The target is a polymerase nucleotidyl transferase domain-containing protein from Clostridia.

Target sequence: MTSNKKILNPKIWKVTRKYVQRLREKTIPIKTVILFGSQARGTAGEESDIDLLVVVEKLDRNIRETIIDEAYNVSLEEDVDLIALPCDIQEFTSPLFQADAFYRNVQNDGVVIR

Starting antibody Fv, heavy then light variable domain: VH: QVQLQESGAEVMKPGASVKISCKATGYDSTSSIVEWVKQRPGHGLEWIGEILPYSGYAYYNEKFKGKATFTADTSSNTAYMQLSSLTSEDSAVYYCARKHKKFLYWGQGTTLTVSS VL: DIELTQSPATLSVTPGDSVSLSCRASQSYFGIVHWYQQKSHESPRLLIKYDYALQSGIPSRFSGSGSGTDFTLSINSVETEDFGMYFCQQRRYNGRTFGGGTKLEIK

Backbone model:
């Protein structure tokens, strides 16, 4: 797992940190936020989505809605497509999830947003 | 006006290869990813993969690795998908798609029929 | 990997009816879906991102919601222009997964 190790596009860095700060201000119980997809791989084109995995201590309906609502709000403010995928820590650490190719790809290419 | 024009319908024999084109007009498209989607009746839509024309970087759905190959010609604003070793399962409509100004634009679709 | 099961396969309604189209993910994680409309002989068109965010130019009679593995597209007071196919789609690290679709047709 890498954190701030890769040189991200400055706008991507600004947007993702803004989003994470908003979730913290809303007291979302964040365990980690991981950038994945083409932005994390360095293969993004113009208009490419900004994909975030938002891992929380406990995921309920209100927390899920806040994660999604703030992604939408930041997307409008910054004129980007920020897609946040909510995930609770029990799912993230489960054998089923960790056997998924998605988990391996996140471990290989993901960028932790602090 | 952003427009994606795909090549025309193809009728092919099993075992052959075909190359489908997707030409963009109305804006400079070399910097945005081109996506490819397969649609068979009764099977919905299947994402095949994507290519960034500027870099040539292509990413494939595992199901289509070895079946589909993406290329692009940036001088003509055209992306290509080659399908190899055709079978009847490859008979479908194939779409290209690109995002511009937050909208996803689709080509008109290319119908491929594989029959003996 | 994830599968998206849409139900019903066909929904026959009269203009003015309100309807709900269901999309169920085979696994509980990554609970964001997008919705597409495809009218006869046309390419798909994005209606809704992020479960509920309407795209520009899409009428407010369309709405989306979701929780866990269950996602819904609702149309209040169906109009004749709304008939066609509807697909849910979920973004994954390795691309996109689409549902099998629901055909909305005139009764």
């Amino acid at each position: 797992m890498t954190s701030n190790k890769k040189i991200l596009n400055p706008k991507i860095w600004k947007v993702t940190r803004k989003y994470v700060q908003r979730l913290r201000e809303k007291t979302i119980p964040i365990k980690t936020v991981i950038l994945f997809g083409s932005q994390a791989r360095g293969t993004a084109g113009e208009e490419s989505d900004i994909d975030l995995l938002v891992v929380v201590e406990k995921l309920d309906r209100n927390i899920r809605e806040t994660i999604i609502d703030e992604a939408y709000n930041v997307s409008l403010e910054e004129d980007v497509d920020l897609i946040a995928l909510p995930c609770d820590i029990q799912e993230f650490t489960s054998p089923l999830f960790q056997a998924d190719a998605f988990y391996r790809n996140v471990q290989n290419d993901g960028v932790v947003i602090r | 006006q952003v427009q994606l024009q795909e090549s025309g319908a193809e009728v092919m024999k099993p075992g052959a290869s075909v190359k489908i084109s997707c030409k963009a007009t109305g804006y400079d498209s070399t910097s945005s990813i081109v996506e490819w989607v397969k649609q068979r009746p009764g099977h919905g839509l299947e994402w095949i993969g994507e290519i960034l024309p500027y870099s040539g970087y292509a990413y494939y759905n595992e199901k289509f690795k070895g079946k589909a190959t993406f290329t692009a010609d940036t001088s003509s604003n055209t992306a290509y998908m080659q399908l190899s070793s055709l079978t009847s399962e490859d008979s479908a409509v194939y779409y290209c798609a690109r995002k511009h100004k937050k909208f996803l634009y689709w080509g008109q679709g290319t119908t491929l029929t594989v029959s003996s | 990997d994830i599968e998206l099961t849409q139900s019903p396969a066909t929904l026959s309604v009269t203009p003015g009816d309100s309807v709900s189209l269901s999309c169920r993910a085979s696994q509980s994680y990554f609970g964001i879906v997008h919705w597409y409309q495809q009218k006869s002989h046309e390419s798909p068109r994005l209606l809704i991102k992020y479960d509920y965010a309407l795209q520009s130019g899409i009428p407010s009679r369309f709405s989306g919601s979701g929780s866990g593995t269950d996602f819904t597209l609702s149309i209040n007071s169906v109009e004749t222009e709304d008939f066609g196919m509807y697909f849910c789609q979920q973004r994954r690290y390795n691309g996109r997964t689409f549902g099998g679709g629901t055909k909305l047709e005139i009764k």

Every structure and binding outcome on this page is computed from modelled complexes of the two partners, and none has been measured. Residues are numbered sequentially along each chain shown; H: and L: mark the antibody's heavy and light chains, and target residues carry no prefix.

Trial 1 combines H:Ser31Asp in CDR-H1 with L:Tyr29Asn in CDR-L1. The pair is predicted to be tolerated: it ranks about level with the starting design, which remains the reference. H:31 keeps its backbone-to-backbone hydrogen bond with Glu46 on a target loop but no longer packs against that residue. On the light chain, Tyr29 bonds through its backbone to Glu91, packs on Glu91 and Phe97, and hydrogen-bonds Asp100; Asn29 holds no steady contact. The contacts do not explain why so much can go at so little predicted cost.

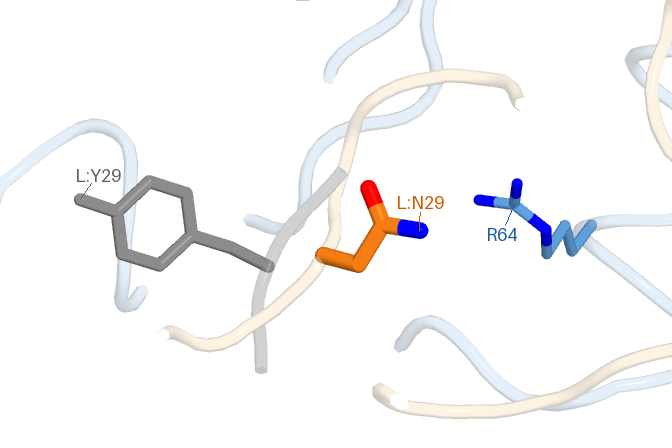
L:Tyr29Asn with target Arg64, the old side chain in gray, the new one in orange and the target in blue, with the old binder laid onto the new pose. Here and below, any dashes link polar atoms that lie close in one sampled model; the description keeps to bonds found in a majority of the models.

Trial 2 makes three light-chain mutations, L:Phe30Leu and L:Gly31Asp in CDR-L1 and L:Tyr52Gly in CDR-L2. Together they rank worse, and the reference stays. In the reference, Phe30 packs on Leu85 and Phe102, Gly31 makes a backbone hydrogen bond to Arg64, and Tyr52 packs on Ile68 and hydrogen-bonds Asp69. The new residues are not placed reliably enough for their contacts to be read. Two aromatic rings are lost or reduced next to a greasy part of the target, which may contribute, but the trial cannot divide the blame.

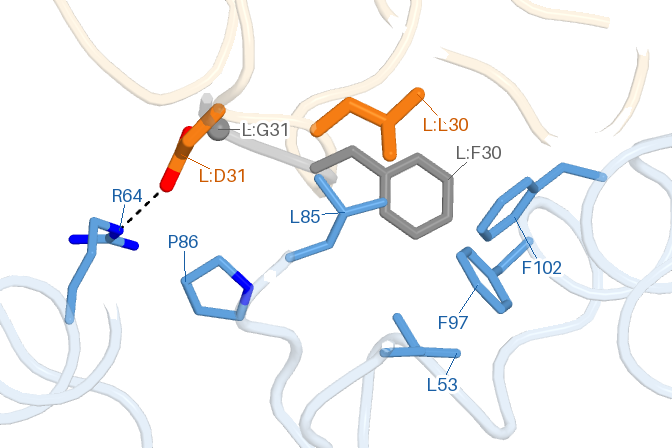
L:Phe30Leu and L:Gly31Asp, with target Leu53, Arg64, Leu85, Pro86, Phe97 and Phe102.

Trial 3 pairs H:Tyr57Trp in CDR-H2 with L:Gly31Leu in CDR-L1. No real change is predicted, and neither mutation is carried forward. Trp57 packs on Thr43 just as Tyr57 does, one large aromatic ring standing in for another. Leu31 gives up the glycine's backbone hydrogen bond to Arg64 and only grazes Leu85. Elsewhere, H:Ser29 gains a hydrogen bond to Glu46, while H:Glu50 loses its salt bridge with Arg41 and two light-chain packing contacts disappear. The gains and losses may roughly offset each other.

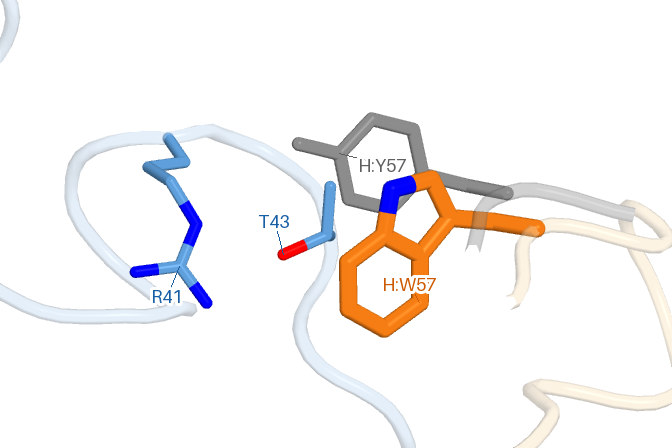
H:Tyr57Trp beside target Arg41 and Thr43.

Trial 4 introduces L:Lys49Gly, in the framework beside CDR-L2, and L:Arg92Ile in CDR-L3. A large loss is predicted, and the reference stands. Lys49 forms a salt bridge with Asp81, on a target strand, and Arg92 forms one with Asp100. Neither replacement has a trustworthy position in the model. Glycine offers no charge to answer Asp81, a plausible part of the loss, but the two mutations are not separated here.

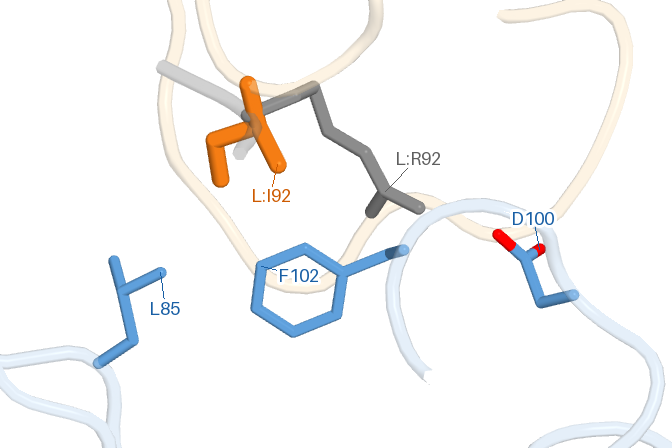
L:Arg92Ile with target Leu85, Asp100 and Phe102.

Trial 5 brings together H:Leu52Val in CDR-H2, H:Lys102Arg in CDR-H3 and L:Arg92Leu in CDR-L3. The trio outperforms the reference in silico, so all three mutations are carried forward. Val52 still packs on Gly45. Lys102 already pairs with Asp79, packs on Val80 and bonds to its backbone; Arg102 keeps these contacts and adds a salt bridge with Asp81, packing on Asp79 and a backbone hydrogen bond to Glu47. Leu92 exchanges the salt bridge with Asp100 for packing on Phe36 and Phe102. The wider reach of arginine over two acids, and a greasy side chain against two phenylalanines, both fit the prediction, though neither is isolated. L:Tyr50 and L:Ala53 lose their packing on Tyr72.

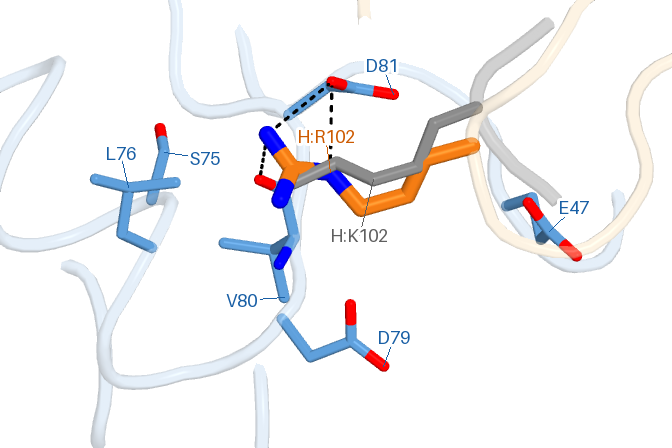
H:Lys102Arg with target Glu47, Ser75, Leu76, Asp79, Val80 and Asp81.

Trial 6 adds H:Ser29Thr in CDR-H1 and L:Tyr50Gly in CDR-L2. The pair is predicted to be advantageous, and both mutations join the reference. Thr29 keeps serine's hydrogen bond to Glu46 and also packs on it. Tyr50 packs on Ile83, whereas Gly50 touches nothing steadily. The pose shifts, and L:Tyr52 now packs on Ala71 and Ile83 while H:Arg102 reaches Ser75. Removing the bulky ring at 50 may make room for Tyr52, though the shared credit cannot be split.

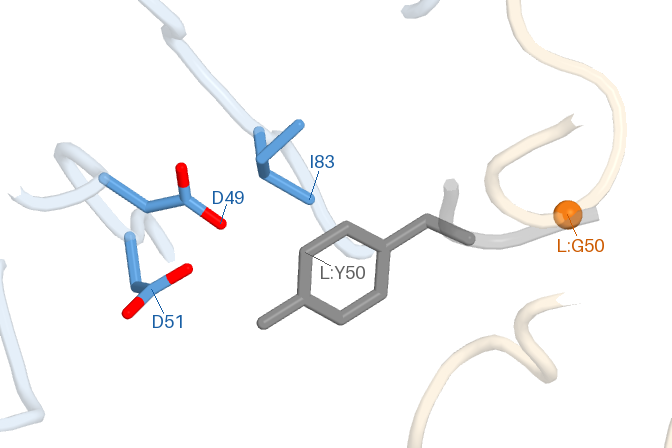
L:Tyr50Gly with target Asp49, Asp51 and Ile83.

Trial 7 tests H:Ser55Asn in CDR-H2, L:Gly50Tyr in CDR-L2 and L:Tyr93Met in CDR-L3. The combination ranks far worse, and the reference is unchanged. Asn55 merely brushes Thr43, where Ser55 has no steady contact. Tyr50 regains packing on Ile68 and Ile83 and a hydrogen bond to the backbone of Leu82. Tyr93 hydrogen-bonds Asp100 and packs on Asp100, Ala101 and Phe102; Met93 packs on Phe36 and Phe102 only. Methionine cannot replace the tyrosine's hydroxyl, one possible reason for the loss. The pose also shifts, and H:Thr29 loses both its contacts with Glu46.

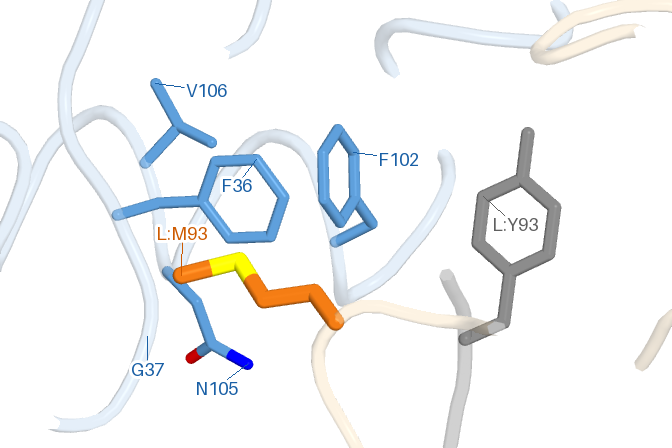
L:Tyr93Met with target Phe36, Gly37, Phe102, Asn105 and Val106, the old binder laid onto the new pose.

Trial 8 makes H:Ser55Asn and H:Tyr57Asn in CDR-H2 and L:Gly31Tyr in CDR-L1. It is predicted to be strongly damaging, so nothing is kept. The heavy-chain changes alter little: position 55 still lacks a steady contact, and Asn57 just grazes Thr43. Gly31 only skims Leu85, while Tyr31 packs on Pro86, Cys87 and Glu91 and hydrogen-bonds Glu91 and, through its backbone, Arg64. Yet the pose moves, L:Phe30 loses its packing on Glu91 and Phe97, and H:Arg102 comes off Val80. A large side chain in place of glycine may crowd its neighbours, so that new contacts come at the expense of old ones.

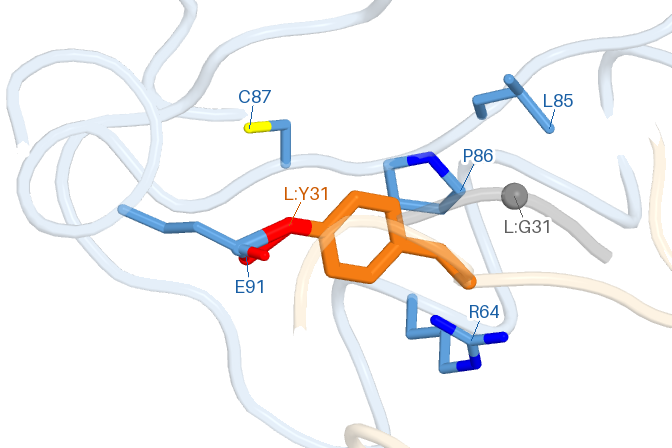
L:Gly31Tyr with target Arg64, Leu85, Pro86, Cys87 and Glu91, the old binder laid onto the new pose.

Trial 9 joins L:Gly31Tyr with L:Tyr93Met. The double mutant underperforms the reference in silico by a wide margin. Tyr31 again bonds through its backbone to Arg64 and packs on Pro86. Met93 packs on Phe102 and Asn105 but lacks the hydrogen bond to Asp100 that Tyr93 makes. The pose shifts once more: L:Phe30 leaves Glu91, Phe97 and Asp100, and L:Tyr29 packs on Phe97 and Asp100 instead. The lost polar contact at 93 may matter, but bulk at 31 is an equally open explanation.

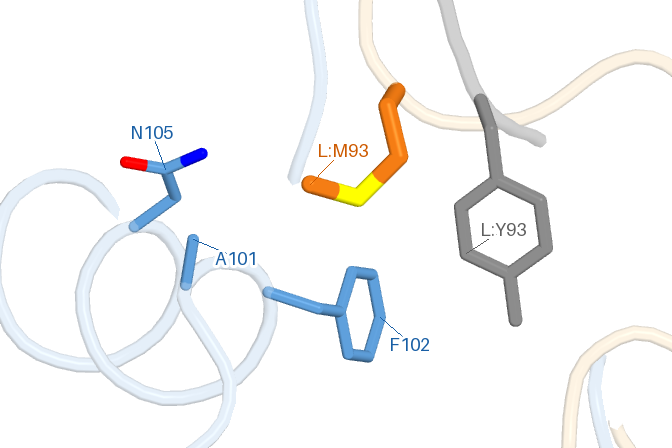
L:Tyr93Met with target Ala101, Phe102 and Asn105, the old binder laid onto the new pose.

Trial 10 replaces three contact residues: H:Arg102Ser in CDR-H3, L:Ser28Lys in CDR-L1 and L:Leu92Val in CDR-L3. A predicted loss follows, and the reference holds. Arg102 has a salt bridge with Asp81, a hydrogen bond to the backbone of Val80 and packing from Ser75 to Asp81; Ser102 retains only a backbone hydrogen bond to Glu47. Lys28 gains a salt bridge with Glu91, and Val92 packs on Phe102 but no longer on Phe36. Serine is short and uncharged, so it probably cannot serve the acidic patch as arginine does.

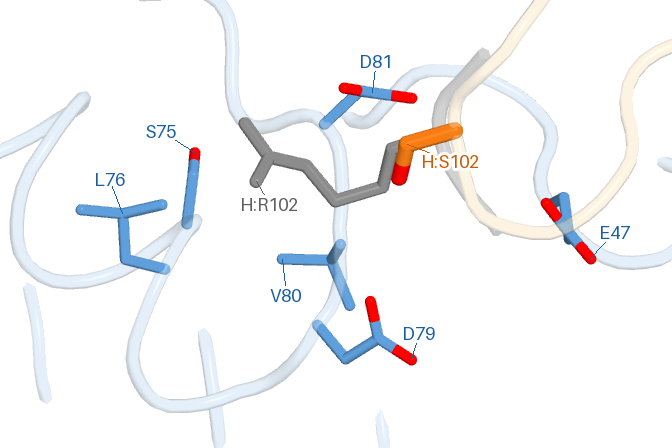
H:Arg102Ser with target Glu47, Ser75, Leu76, Asp79, Val80 and Asp81.

Trial 11 consists of L:Gly50Tyr and L:Tyr93Met. It ranks far worse than the reference, which is retained. Tyr50 packs on Ile68 and Ile83 and hydrogen-bonds the backbone of Leu82, so that position gains contacts on paper. Met93 swaps the tyrosine's hydrogen bond to Asp100 for packing on Phe102 and Asn105. The pose shifts, H:Thr29 lets go of Glu46, and H:Arg102 no longer packs on Ser75. The missing hydroxyl at 93 could contribute, as could the returning bulk at 50.

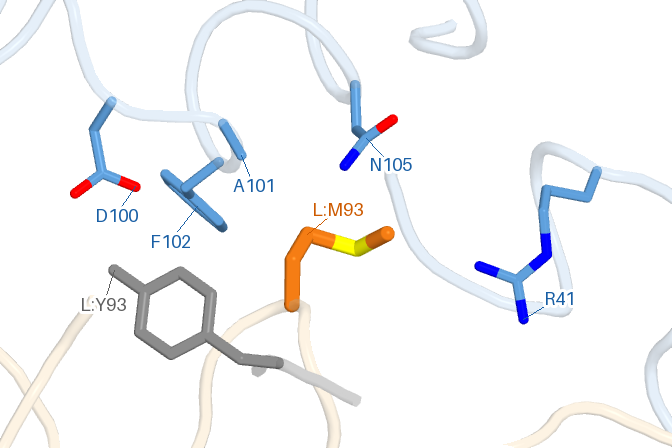
L:Tyr93Met with target Arg41, Asp100, Ala101, Phe102 and Asn105.

Trial 12 changes H:Ile33Val in CDR-H1, H:Arg102His in CDR-H3 and L:Tyr93Met in CDR-L3. The prediction is a heavy loss, and none of the three is adopted. Val33 only skims Gly45, on which Ile33 packs. His102 hydrogen-bonds Asp79 and Asp81 and still packs nearby, but has neither the salt bridge nor the bond to Val80's backbone. Met93 turns to Gly37, Arg41 and Asn105, abandoning Asp100, Ala101 and Phe102. Histidine is usually less positively charged than arginine, which may weaken its hold on the aspartates; the share of each mutation is unknown.

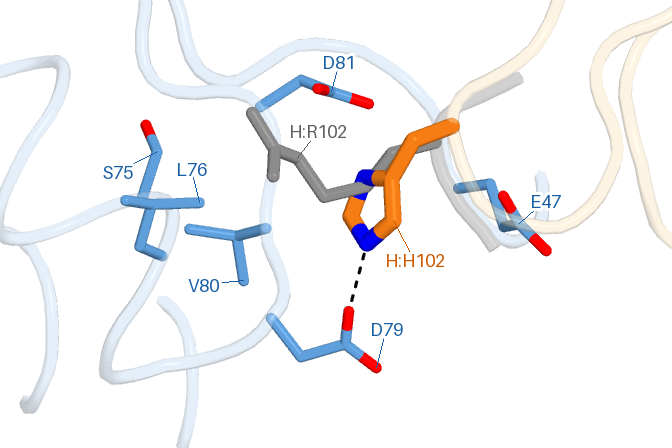
H:Arg102His with target Glu47, Ser75, Leu76, Asp79, Val80 and Asp81.

Trial 13 carries H:Tyr57Arg in CDR-H2, L:Gly31Ala in CDR-L1 and L:Tyr52Lys in CDR-L2. The set is predicted to be severely damaging, and the reference remains. Arg57 barely meets Thr43, and Ala31 makes a backbone hydrogen bond to Arg64. Tyr52 packs on Ile68, Ala71, Ile83 and Ala84 and hydrogen-bonds the backbone of Ala84; Lys52 has only a salt bridge with Glu65. A charged chain is a poor substitute for an aromatic ring on a largely nonpolar surface, a likely contributor among three changes.

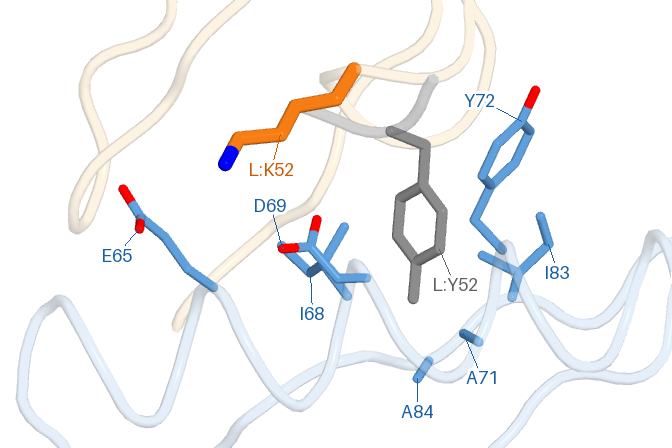
L:Tyr52Lys with target Glu65, Ile68, Asp69, Ala71, Tyr72, Ile83 and Ala84.

Trial 14 makes H:Thr29Ser in CDR-H1, H:His100Phe in CDR-H3 and L:Tyr93Phe in CDR-L3. It falls far below the reference in the predicted ranking. Ser29 keeps the hydrogen bond to Glu46 but not the packing, and position 100 only brushes Glu47 with either residue. Phe93 still packs on Asp100 but loses the hydrogen bond there and the packing on Ala101 and Phe102. Phenylalanine keeps the ring and lacks only the hydroxyl, so that polar group may be important, although its effect is not isolated.

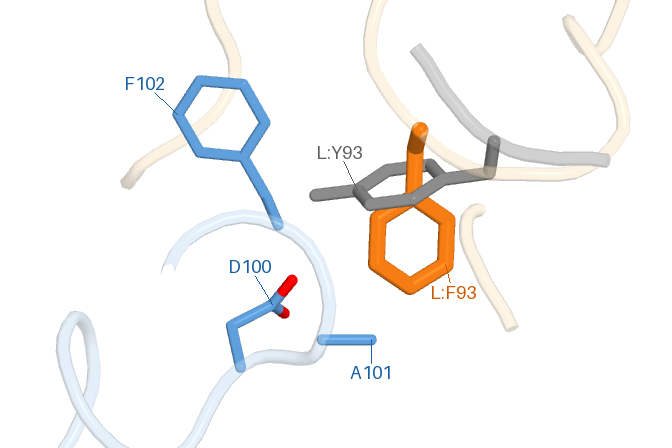
L:Tyr93Phe with target Asp100, Ala101 and Phe102.

Trial 15 sets L:Gly31Tyr in CDR-L1 beside L:Asn94Glu in CDR-L3. The double mutant ranks worse, and the reference is kept. Tyr31 packs on Leu85 and Phe102, while position 94 has no steady contact before or after. L:Tyr52 gains a hydrogen bond to the backbone of Leu82 but loses its packing on Ala71 and Ile83, and L:Phe30 comes away from Asp100. Bulk at 31 may again be disturbing neighbouring aromatics.

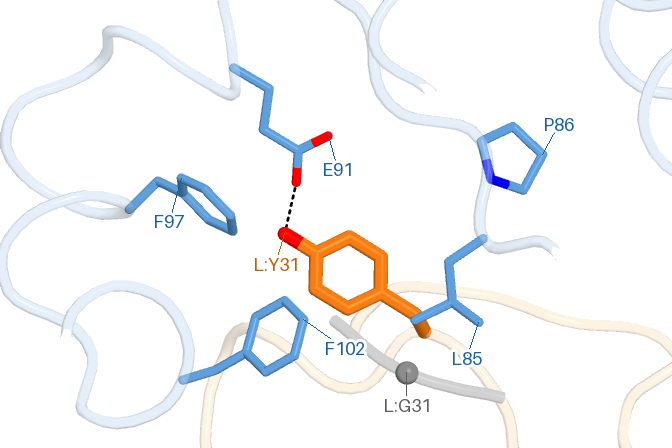
L:Gly31Tyr with target Leu85, Pro86, Glu91, Phe97 and Phe102.

Trial 16 combines H:Ser31Val in CDR-H1, H:Arg102Ser in CDR-H3 and L:Asp51Asn in CDR-L2. A large predicted loss results, and all three are dropped. Ser31 has its backbone bond with Glu46, Arg102 engages the Asp79 to Asp81 stretch, and Asp51 lightly touches Arg64 and Ile68. None of the replacements is placed with confidence, so their contacts cannot explain the result. Losing arginine's charge beside the aspartates is a reasonable suspect, no more.

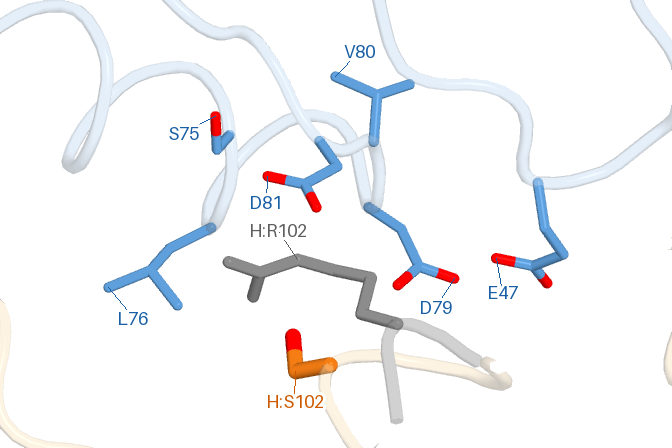
H:Arg102Ser with target Glu47, Ser75, Leu76, Asp79, Val80 and Asp81.

Trial 17 includes H:Lys101Asn in CDR-H3, L:Tyr52Trp in CDR-L2 and L:Tyr93Met in CDR-L3. It is predicted to be highly damaging, and the reference is not replaced. Asn101 preserves the backbone hydrogen bond to Glu47. Trp52 packs on Ile68 and Tyr72 but gives up Ala71, Ile83 and Ala84 along with the bond to Ala84's backbone. Met93 packs on Phe36, Phe102 and Asn105, without the bond to Asp100. The pose shifts, and H:Arg102 loses its packing on Ser75 and Val80. Lost polar contacts at 52 and 93 may both play a part.

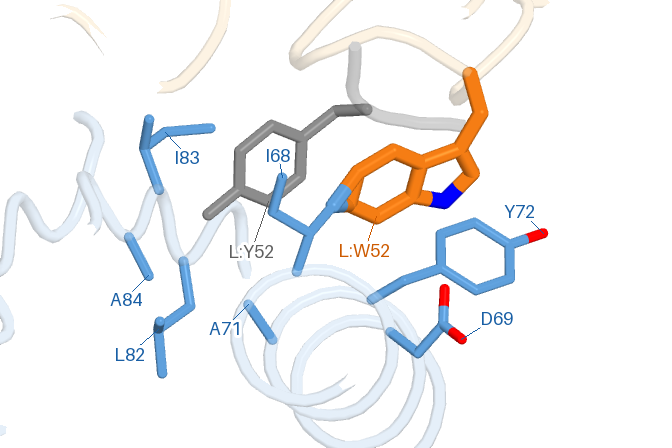
L:Tyr52Trp with target Ile68, Asp69, Ala71, Tyr72, Leu82, Ile83 and Ala84.

The best design is therefore the reference set in trial 6, with H:Ser29Thr, H:Leu52Val, H:Lys102Arg, L:Tyr50Gly and L:Arg92Leu. It is predicted to rank far better than the starting design, with moderate confidence in its modelled interface.

Best design, heavy then light variable domain: VH: QVQLQESGAEVMKPGASVKISCKATGYDTTSSIVEWVKQRPGHGLEWIGEIVPYSGYAYYNEKFKGKATFTADTSSNTAYMQLSSLTSEDSAVYYCARKHKRFLYWGQGTTLTVSS VL: DIELTQSPATLSVTPGDSVSLSCRASQSYFGIVHWYQQKSHESPRLLIKGDYALQSGIPSRFSGSGSGTDFTLSINSVETEDFGMYFCQQRLYNGRTFGGGTKLEIK

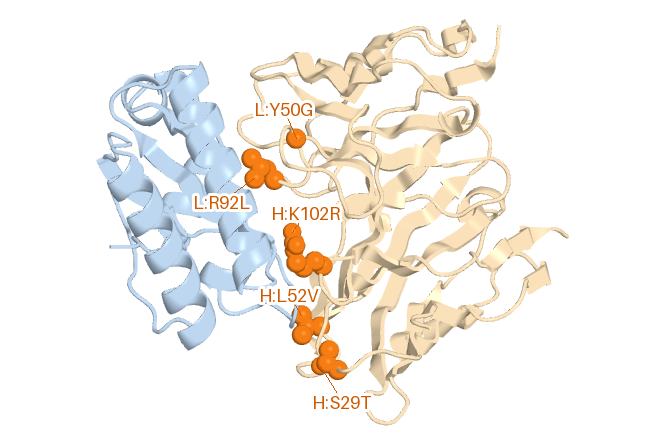
The whole complex, target in pale blue and binder in pale orange, with the side chains that differ from the start as orange spheres.

The predictions favor a binder that brings positive charge to the target's acidic patch and aromatic or greasy side chains to the surface beside it. For the patch around Asp49, Asp79 and Asp81, they favor arginine at H:102; serine and histidine there appear only in losing combinations. H:Lys99 and L:Lys49 also pair with Asp49 and Asp81. H:Lys99 is never varied, and L:Lys49 is tested only as glycine, alongside another change, so keeping both is the cautious choice.

On the light chain, L:Tyr52 suits the surface formed by Ile68, Ala71, Ile83 and Ala84: glycine, lysine and tryptophan all sit in losing sets. L:Tyr93 combines a ring with a hydrogen bond to Asp100, and every set with methionine or phenylalanine there ranks far worse, though always with other mutations present. Leucine at L:92 suits Phe36 and Phe102; valine and isoleucine occur only in losing sets. Glycine at L:50 is part of a winning pair, and both sets that restore tyrosine also carry L:Tyr93Met, so its own value remains unsettled.

Small residues look safest at L:31, since tyrosine there accompanies a loss three times, although leucine is tolerated in the starting background and alanine is tested only in a losing set. At the Glu46 loop, threonine at H:29 adds packing to a hydrogen bond. H:55 and H:57 make little contact in the best design and offer no clear lesson. What to avoid, on these predictions, is giving up charge at H:102, the hydroxyl at L:93 or the tyrosine at L:52 in exchange for new contacts elsewhere: several losing designs gain contacts and still rank worse.